# A minibinder for the Cas4 exonuclease

Target, the CRISPR-associated exonuclease Cas4 or a domain of it: MEKKYITATDLMNYSYCPRIIYYTEVLRDPQFTTKKEFKGREKEYDYQTKAKRTKVVKQYPKLPKLFKAHLVSERLGIKTIVDSIMIDKEKNEAYPIQAKYSYRPPKLFRGQINQLLMEALLIKECLGYNVPFGFIKFLKSGDLVKVNLSNKKDVLELLNEVRDVIEGERFPKATVYKKRCIDCCYKSKCWG

Starting binder, 82 residues: NKDKELLKKLLQVVDSLFDEFGEKNPNFDKMLEAIERMYEKGEKPTEEEKKLFQELAEELEEMEDEYYKELAQKLKEFLEKQ

Folding the sequences together gives this model.
Amino acid sequence: MEKKYITATDLMNYSYCPRIIYYTEVLRDPQFTTKKEFKGREKEYDYQTKAKRTKVVKQYPKLPKLFKAHLVSERLGIKTIVDSIMIDKEKNEAYPIQAKYSYRPPKLFRGQINQLLMEALLIKECLGYNVPFGFIKFLKSGDLVKVNLSNKKDVLELLNEVRDVIEGERFPKATVYKKRCIDCCYKSKCWG
Amino acid sequence: NKDKELLKKLLQVVDSLFDEFGEKNPNFDKMLEAIERMYEKGEKPTEEEKKLFQELAEELEEMEDEYYKELAQKLKEFLEKQ
């Protein structure tokens, strides 16, 4: 079994339920790929694509930007595609920007913050810039939220947990949110 | 109107959860449809929809953020009036 890199999708799946990572990455069961349920919102993906061409942050309208940056760290064992990155060479800083096709939640979810933290790790590793903060753009409401990214301890611990499941082939505890299990596509494997 | 304010906050929460996890749980989409209907038309939730919102309240209660714990309590109070 060989999985070299943890992705942002892996973190999302782990955040939903750690056992999903076991089923997808250890057992490699292809019937657990569920991307097709998203088709009812497909026209809204086109909106996200078009919004990436506009200025996202009024405070930094002239900074150069990278779009769809494919970043990989062999040292950390992670990779992702970052929607966009603003670069400030004078400060030796860069700021990831993640677009979400939703309204802004009243408080950011930990998984949304962790995705940006993973991107910050990759920007530092691959591009050499410090990443003190990043942004989430909530496309349905137009909100732009600045996210502090200076403390990376929790995302590093999370990445270690995910790697332990994959490389150790250890069957993890399920999500504490047991109501997620009722309609989970892995219910029969988990509950018997 | 306190009920409409609650429904707007719930819409924001459920829409973001659907964006993050909609592939994993179709109930978020059902909840979005219900919230939109209740907000736009003032209709009461169905019994199935009440169950979904009770489950959402339990999930919000388990979150670490005190804002979401308070929102869970407001949702429970709203459902008791329905």

The site includes a target loop from Ser102 to Phe109, a helical patch around target Met12 and Tyr16, and a basic stretch following target Tyr177. The binder meets it with four helices. Every structure and binding outcome here is computed, not measured.

## The first helix and the target loop

Round 1 makes Val13→Ala/Glu20→Met/Met63→Glu. Val13 rests on target Pro106, Glu20 pairs with target Lys100 and touches Gln112, and Met63 grazes target Phe109 and Tyr177. What the three produce is tighter predicted binding, and the variant becomes the parent sequence. Met20 lies against target Met12, Phe109 and Gln112, Glu63 meets that same Phe109, and Ala13 makes only light contact. A nonpolar side chain plausibly suits the largely greasy surface at position 20, though no substitution can be credited alone.

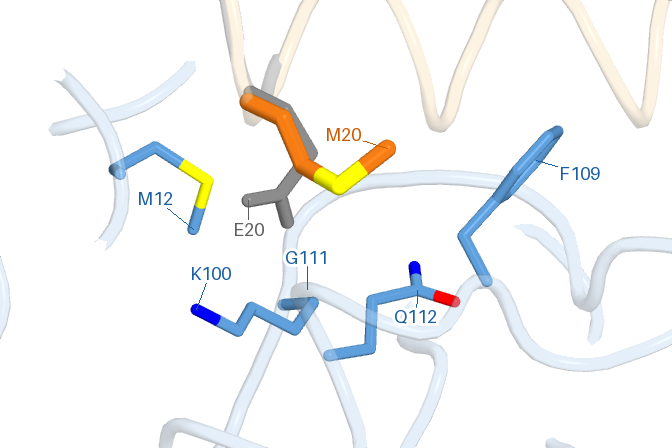
Glu20→Met beside target Met12, Lys100, Phe109 and Gln112, with the old side chain gray, the new one orange and target residues blue. Only one of the repeated predictions is pictured each time, with dashes for its possible hydrogen bonds; the text goes by what most predictions agree on, which may be fewer bonds.

Round 2 makes Asp15→Ser. The aspartate touches target Ser102 and Tyr103, hydrogen-bonds to that tyrosine's backbone and forms a salt bridge with target Lys140. Edited this way, the binder is expected to bind more strongly, and Ser15 is carried forward. Serine loses the salt bridge but keeps the hydrogen bond, perhaps making it at a lower cost in shed water than a charged group pays.

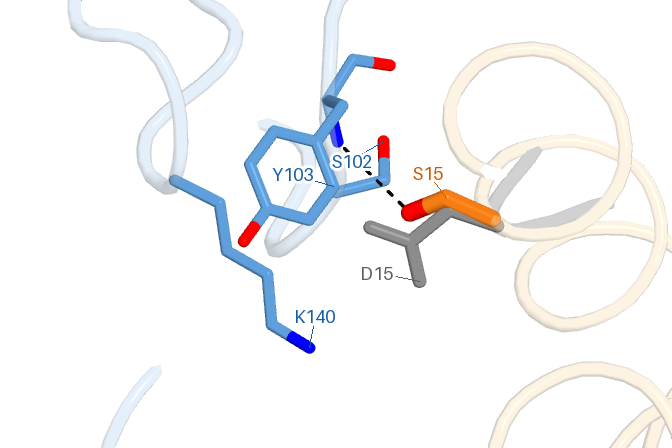
Asp15→Ser with target Ser102, Tyr103 and Lys140.

Round 3 makes Glu23→Arg/Glu33→Tyr/Glu59→Ala. Glu23 leans on target Phe38, Glu33 brushes target Arg41, and Glu59 touches target Tyr177 while pairing with Arg180. The set is predicted to be detrimental to binding and is dropped. Arg23 finds a salt bridge to target Asp46, Tyr33 stays marginal, and Ala59 loses steady contact. The missing bridge to target Arg180 is a possible cause, but is not tested alone.

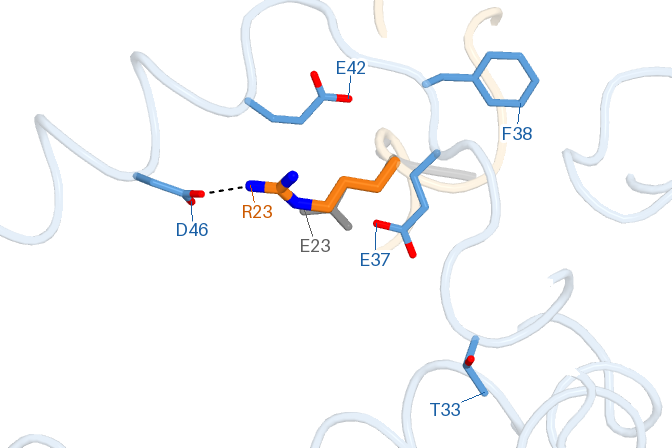
Glu23→Arg with target Glu37, Phe38, Glu42 and Asp46.

Round 4 makes Ala13→Pro, where the alanine lightly touches target Pro106 and Phe109. With this substitution, the models suggest, the binder may well bind far less avidly, so alanine stays. Proline does contact target Phe109, but it lacks a backbone amide hydrogen and probably distorts the first helix.

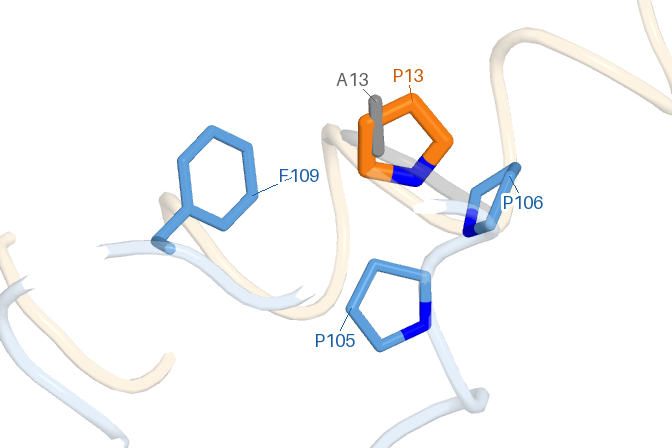
Ala13→Pro with target Pro105, Pro106 and Phe109.

Round 5 makes Ser16→Asp/Lys24→Ala/Asp65→Glu. Ser16 sits against target Pro105 and Phe109 and hydrogen-bonds to Gln112. Lys24 hydrogen-bonds to target Asn13 and lies along Tyr16, Ile20 and Gln31, while Asp65 touches target Lys107. Compared with the parent sequence, the variant's predicted binding is far worse, and it is discarded. It cannot be placed reliably on the target. Burying a charge at position 16 is a plausible fault, as is shortening the side chain at 24.

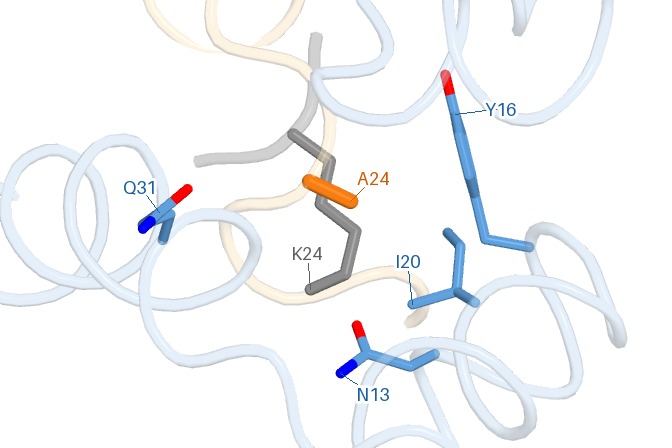
Lys24→Ala with target Asn13, Tyr16, Ile20 and Gln31.

Round 6 makes Leu11→Val at a residue touching target Tyr103. Once it is made, the modelled interaction is roughly preserved, and the parent sequence stands. Valine reaches the same ring, so leucine's extra length seems unnecessary.

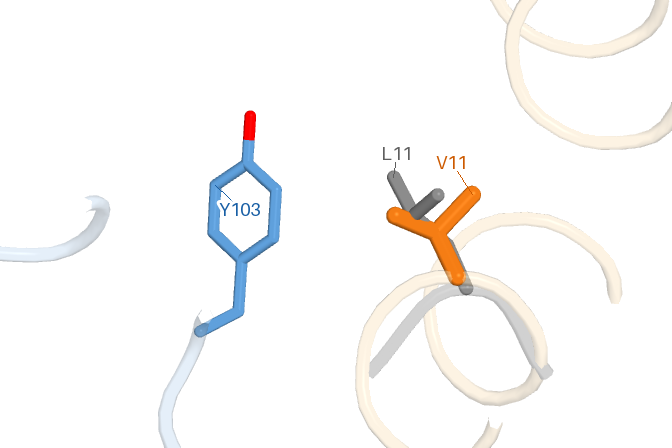
Leu11→Val with target Tyr103.

Round 7 makes Lys9→Leu, where the lysine lies against target Pro106. What it produces is weaker predicted binding, so lysine stays. Leucine keeps the proline contact. Elsewhere, binder Asn25 loses its contact with target Tyr16 and new polar contacts appear, which leaves the decline without a clear explanation.

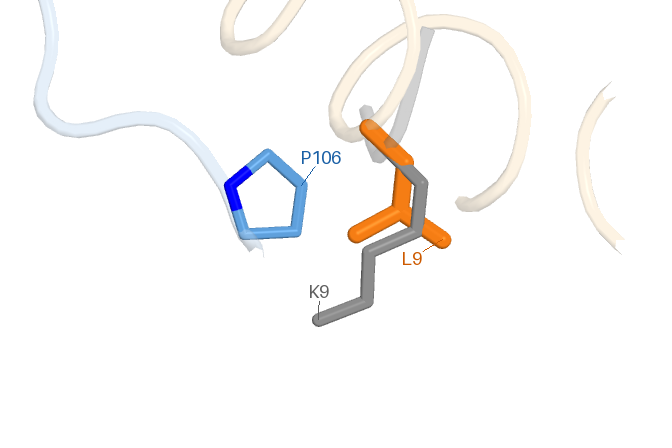
Lys9→Leu with target Pro106.

Round 8 makes Met20→Leu. The methionine spans target Met12, Phe109, Gly111 and Gln112. With leucine, the binder is expected to bind about as strongly, and methionine is retained. Leucine misses target Met12 but keeps the rest, suggesting that either nonpolar shape serves here.

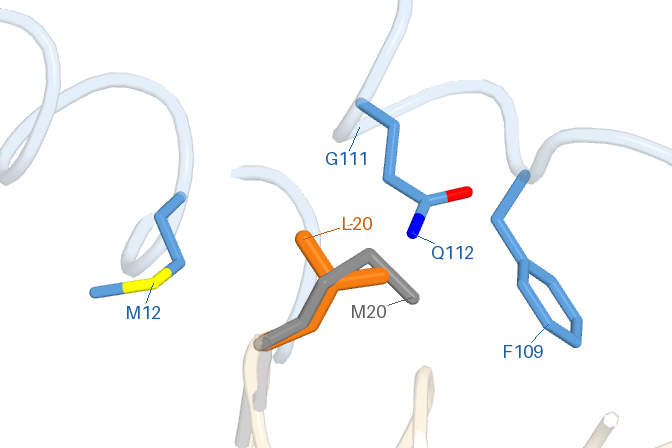
Met20→Leu with target Met12, Phe109, Gly111 and Gln112.

## Around target Phe109, Arg41 and Tyr177

Round 9 makes Glu59→Asp/Glu63→Lys/Tyr68→Phe. Glu59 touches target Tyr177 and pairs with Arg180, and Glu63 touches target Phe109 and hydrogen-bonds to Tyr177. Tyr68 covers target Pro106, Lys107 and Phe109 and hydrogen-bonds to the Lys107 backbone. The combination is predicted to be severely detrimental and is not kept. No dependable binding arrangement emerges. A shorter acid, a reversed charge near target arginines and a missing hydroxyl could each contribute.

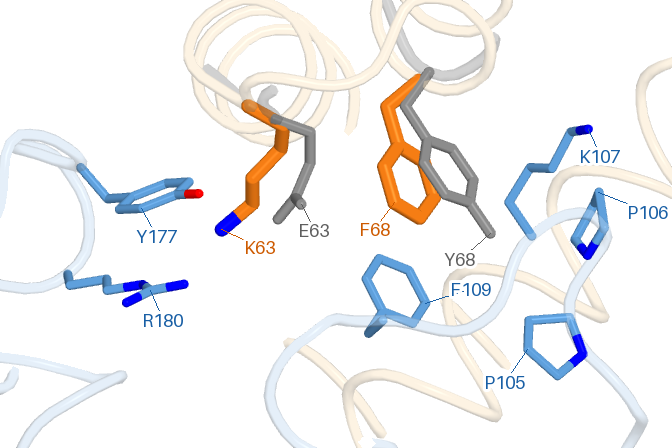
Tyr68→Phe and Glu63→Lys, laid onto the earlier design's pose, with target Pro106, Lys107, Phe109, Tyr177 and Arg180.

Round 10 makes Leu11→Ile/Leu17→Asp/Phe18→Trp. Leu11 touches target Tyr103, Leu17 target Phe109, and Phe18 target Phe38 and Arg41. So changed, the binder may well bind far less avidly by prediction, and the parent sequence remains. Its position on the target is again uncertain. Since valine is tolerated at 11, suspicion falls on the charge facing an aromatic ring at 17 or the added bulk at 18.

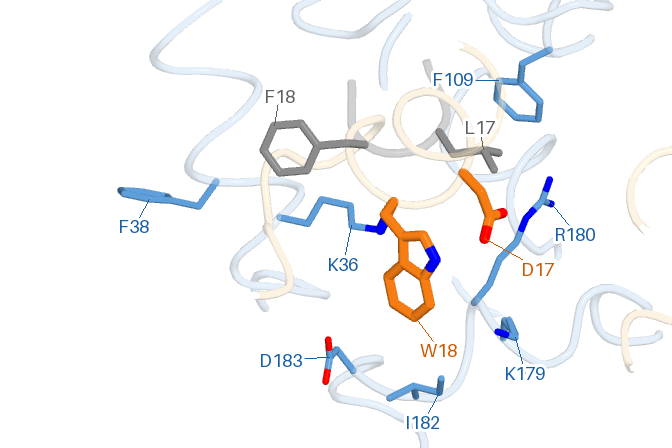
Leu17→Asp and Phe18→Trp with target Phe38, Phe109, Arg180 and Asp183.

Round 11 makes Glu33→Arg, where the glutamate only skims target Arg41. Set against the parent sequence, the variant's computed binding is about equivalent, and it is not adopted. Arg33 brings a like charge near that arginine, so the position is probably exposed enough for water to screen the repulsion.

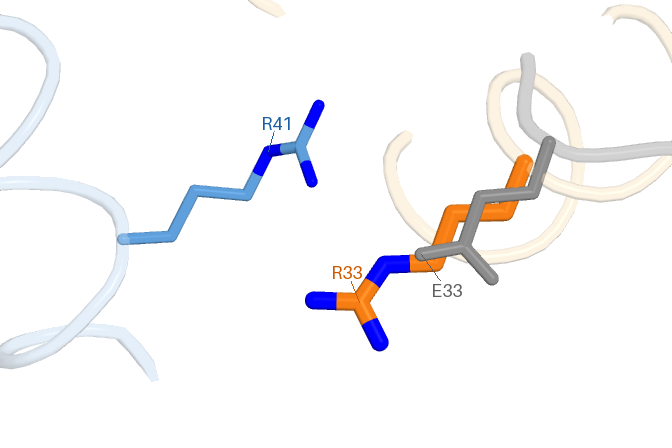
Glu33→Arg with target Arg41.

Round 12 makes Glu62→Ala in the third helix, where the glutamate lies against target Val176 and Tyr177. Once it is made, the predicted interaction is strengthened, and the variant becomes the parent sequence. Ala62 still touches target Tyr177, which binder Glu58 now reaches too. Binder Glu59 settles against target Arg180, and binder Glu63 gains a hydrogen bond to the backbone of target Arg110. The smaller side chain may let the helix sit closer, although binder Asn25 and Tyr68 lose some contact.

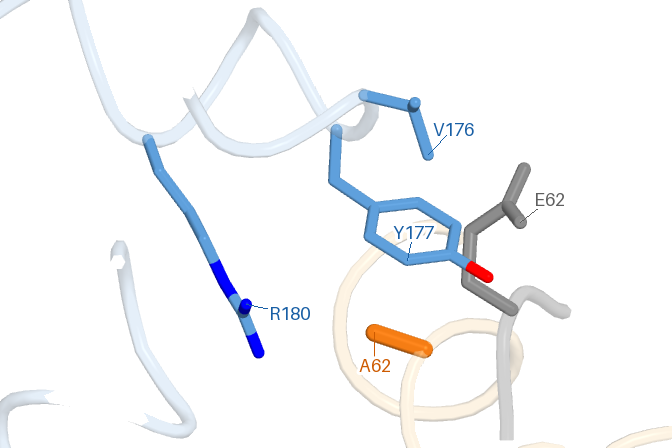
Glu62→Ala with target Val176, Tyr177 and Arg180.

Round 13 makes Asp29→Ser/Glu61→Ala/Glu63→Lys. Asp29 pairs with target Arg41, and Glu61 grazes target Tyr177. Glu63 touches target Phe109 and holds Arg110 through hydrogen bonds and a salt bridge. What these substitutions produce is weaker predicted binding, and they are dropped. Both salt bridges vanish, Ala61 has no lasting contact, and Lys63 sits near the like charge of target Arg180. Both variants carrying Lys63 fare worse, which suggests an acid belongs here, though neither isolates it.

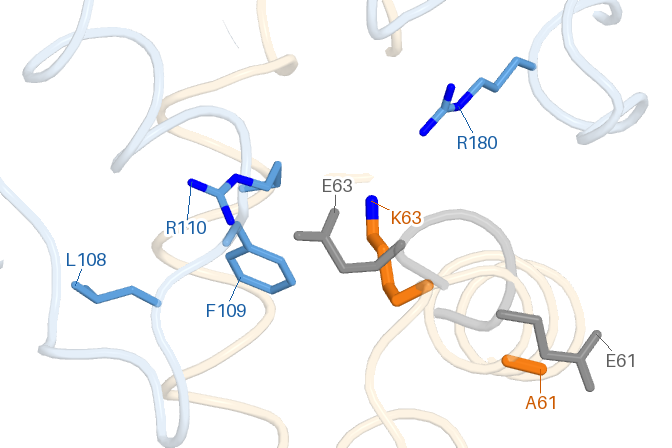
Glu63→Lys and Glu61→Ala with target Phe109, Arg110 and Arg180.

## The Tyr16 patch and the second helix

Round 14 makes Lys24→Leu/Leu32→Phe/Glu36→His. Lys24 hydrogen-bonds to target Asn13 and lies along Tyr16, while the other two have no steady contact. Edited this way, the binder is expected to bind about as strongly, and the parent sequence is kept. Leu24 meets target Asn13, Tyr16 and Ile20, Phe32 reaches target Tyr103, and His36 stays clear. The added nonpolar contact may offset the lost hydrogen bond and the salt bridge that binder Asp29 gives up.

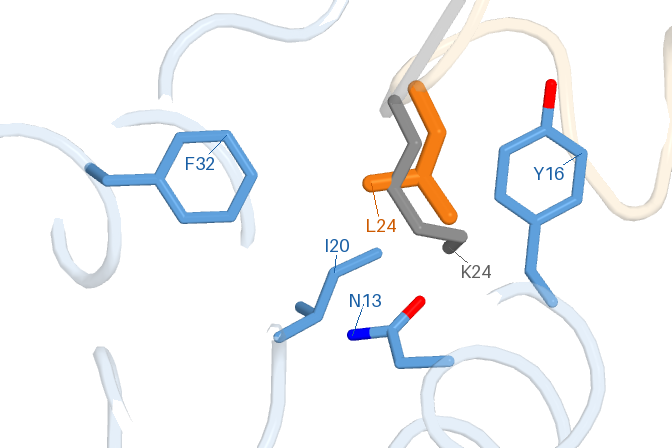
Lys24→Leu with target Asn13, Tyr16, Ile20 and Phe32.

Round 15 makes Glu36→His alone, at a position without steady target contact. This substitution is predicted to be roughly neutral and is not adopted. Histidine makes no lasting contact either. Binder Asp29 again loses its salt bridge to target Arg41, so that pairing appears dispensable.

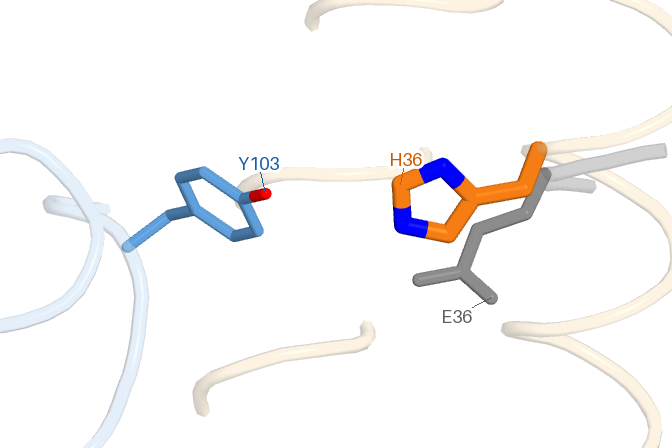
Glu36→His with target Tyr103.

## What the target asks of a binder

The best design comes from round 12 and carries Val13→Ala/Asp15→Ser/Glu20→Met/Glu62→Ala/Met63→Glu. Its interface is modelled with confidence, and its predicted binding is far better than that of the starting binder.

Final binder: NKDKELLKKLLQAVSSLFDMFGEKNPNFDKMLEAIERMYEKGEKPTEEEKKLFQELAEELEAEEDEYYKELAQKLKEFLEKQ

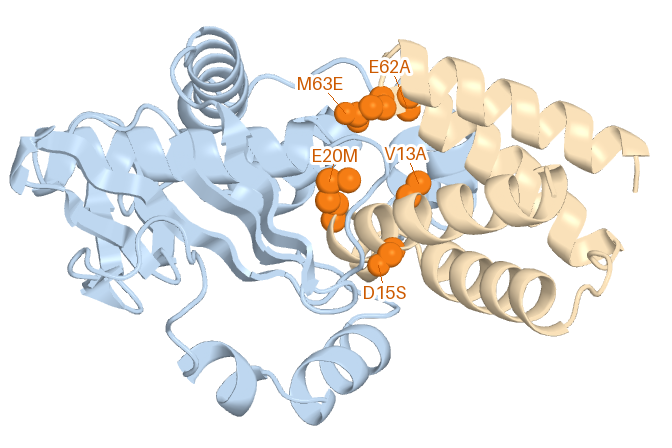
The final complex, with the target pale blue, the binder pale orange and the side chains that differ from the start as orange spheres.

The predictions favor close, mostly uncharged contact with the target loop. Binder Ser16, Leu17, Met20 and Tyr68 gather around target Phe109, and leucine serves about as well at 20. Serine is preferred to aspartate at 15 for bonding to the target Tyr103 backbone, and lysine to leucine at 9. Binder Phe21 and Lys24 cover target Tyr16.

Along the third helix, the predictions favor alanine at 62 against target Tyr177. Less directly, they favor glutamates at 59 and 63 facing target Arg180 and Arg110. Binder positions 11, 33 and 36 tolerate the single substitutions tried.

The clearest thing to avoid is proline at binder position 13. Aspartate at 16 or 17 and lysine at 63 also look unfavorable in the predictions, though each appears only alongside other substitutions.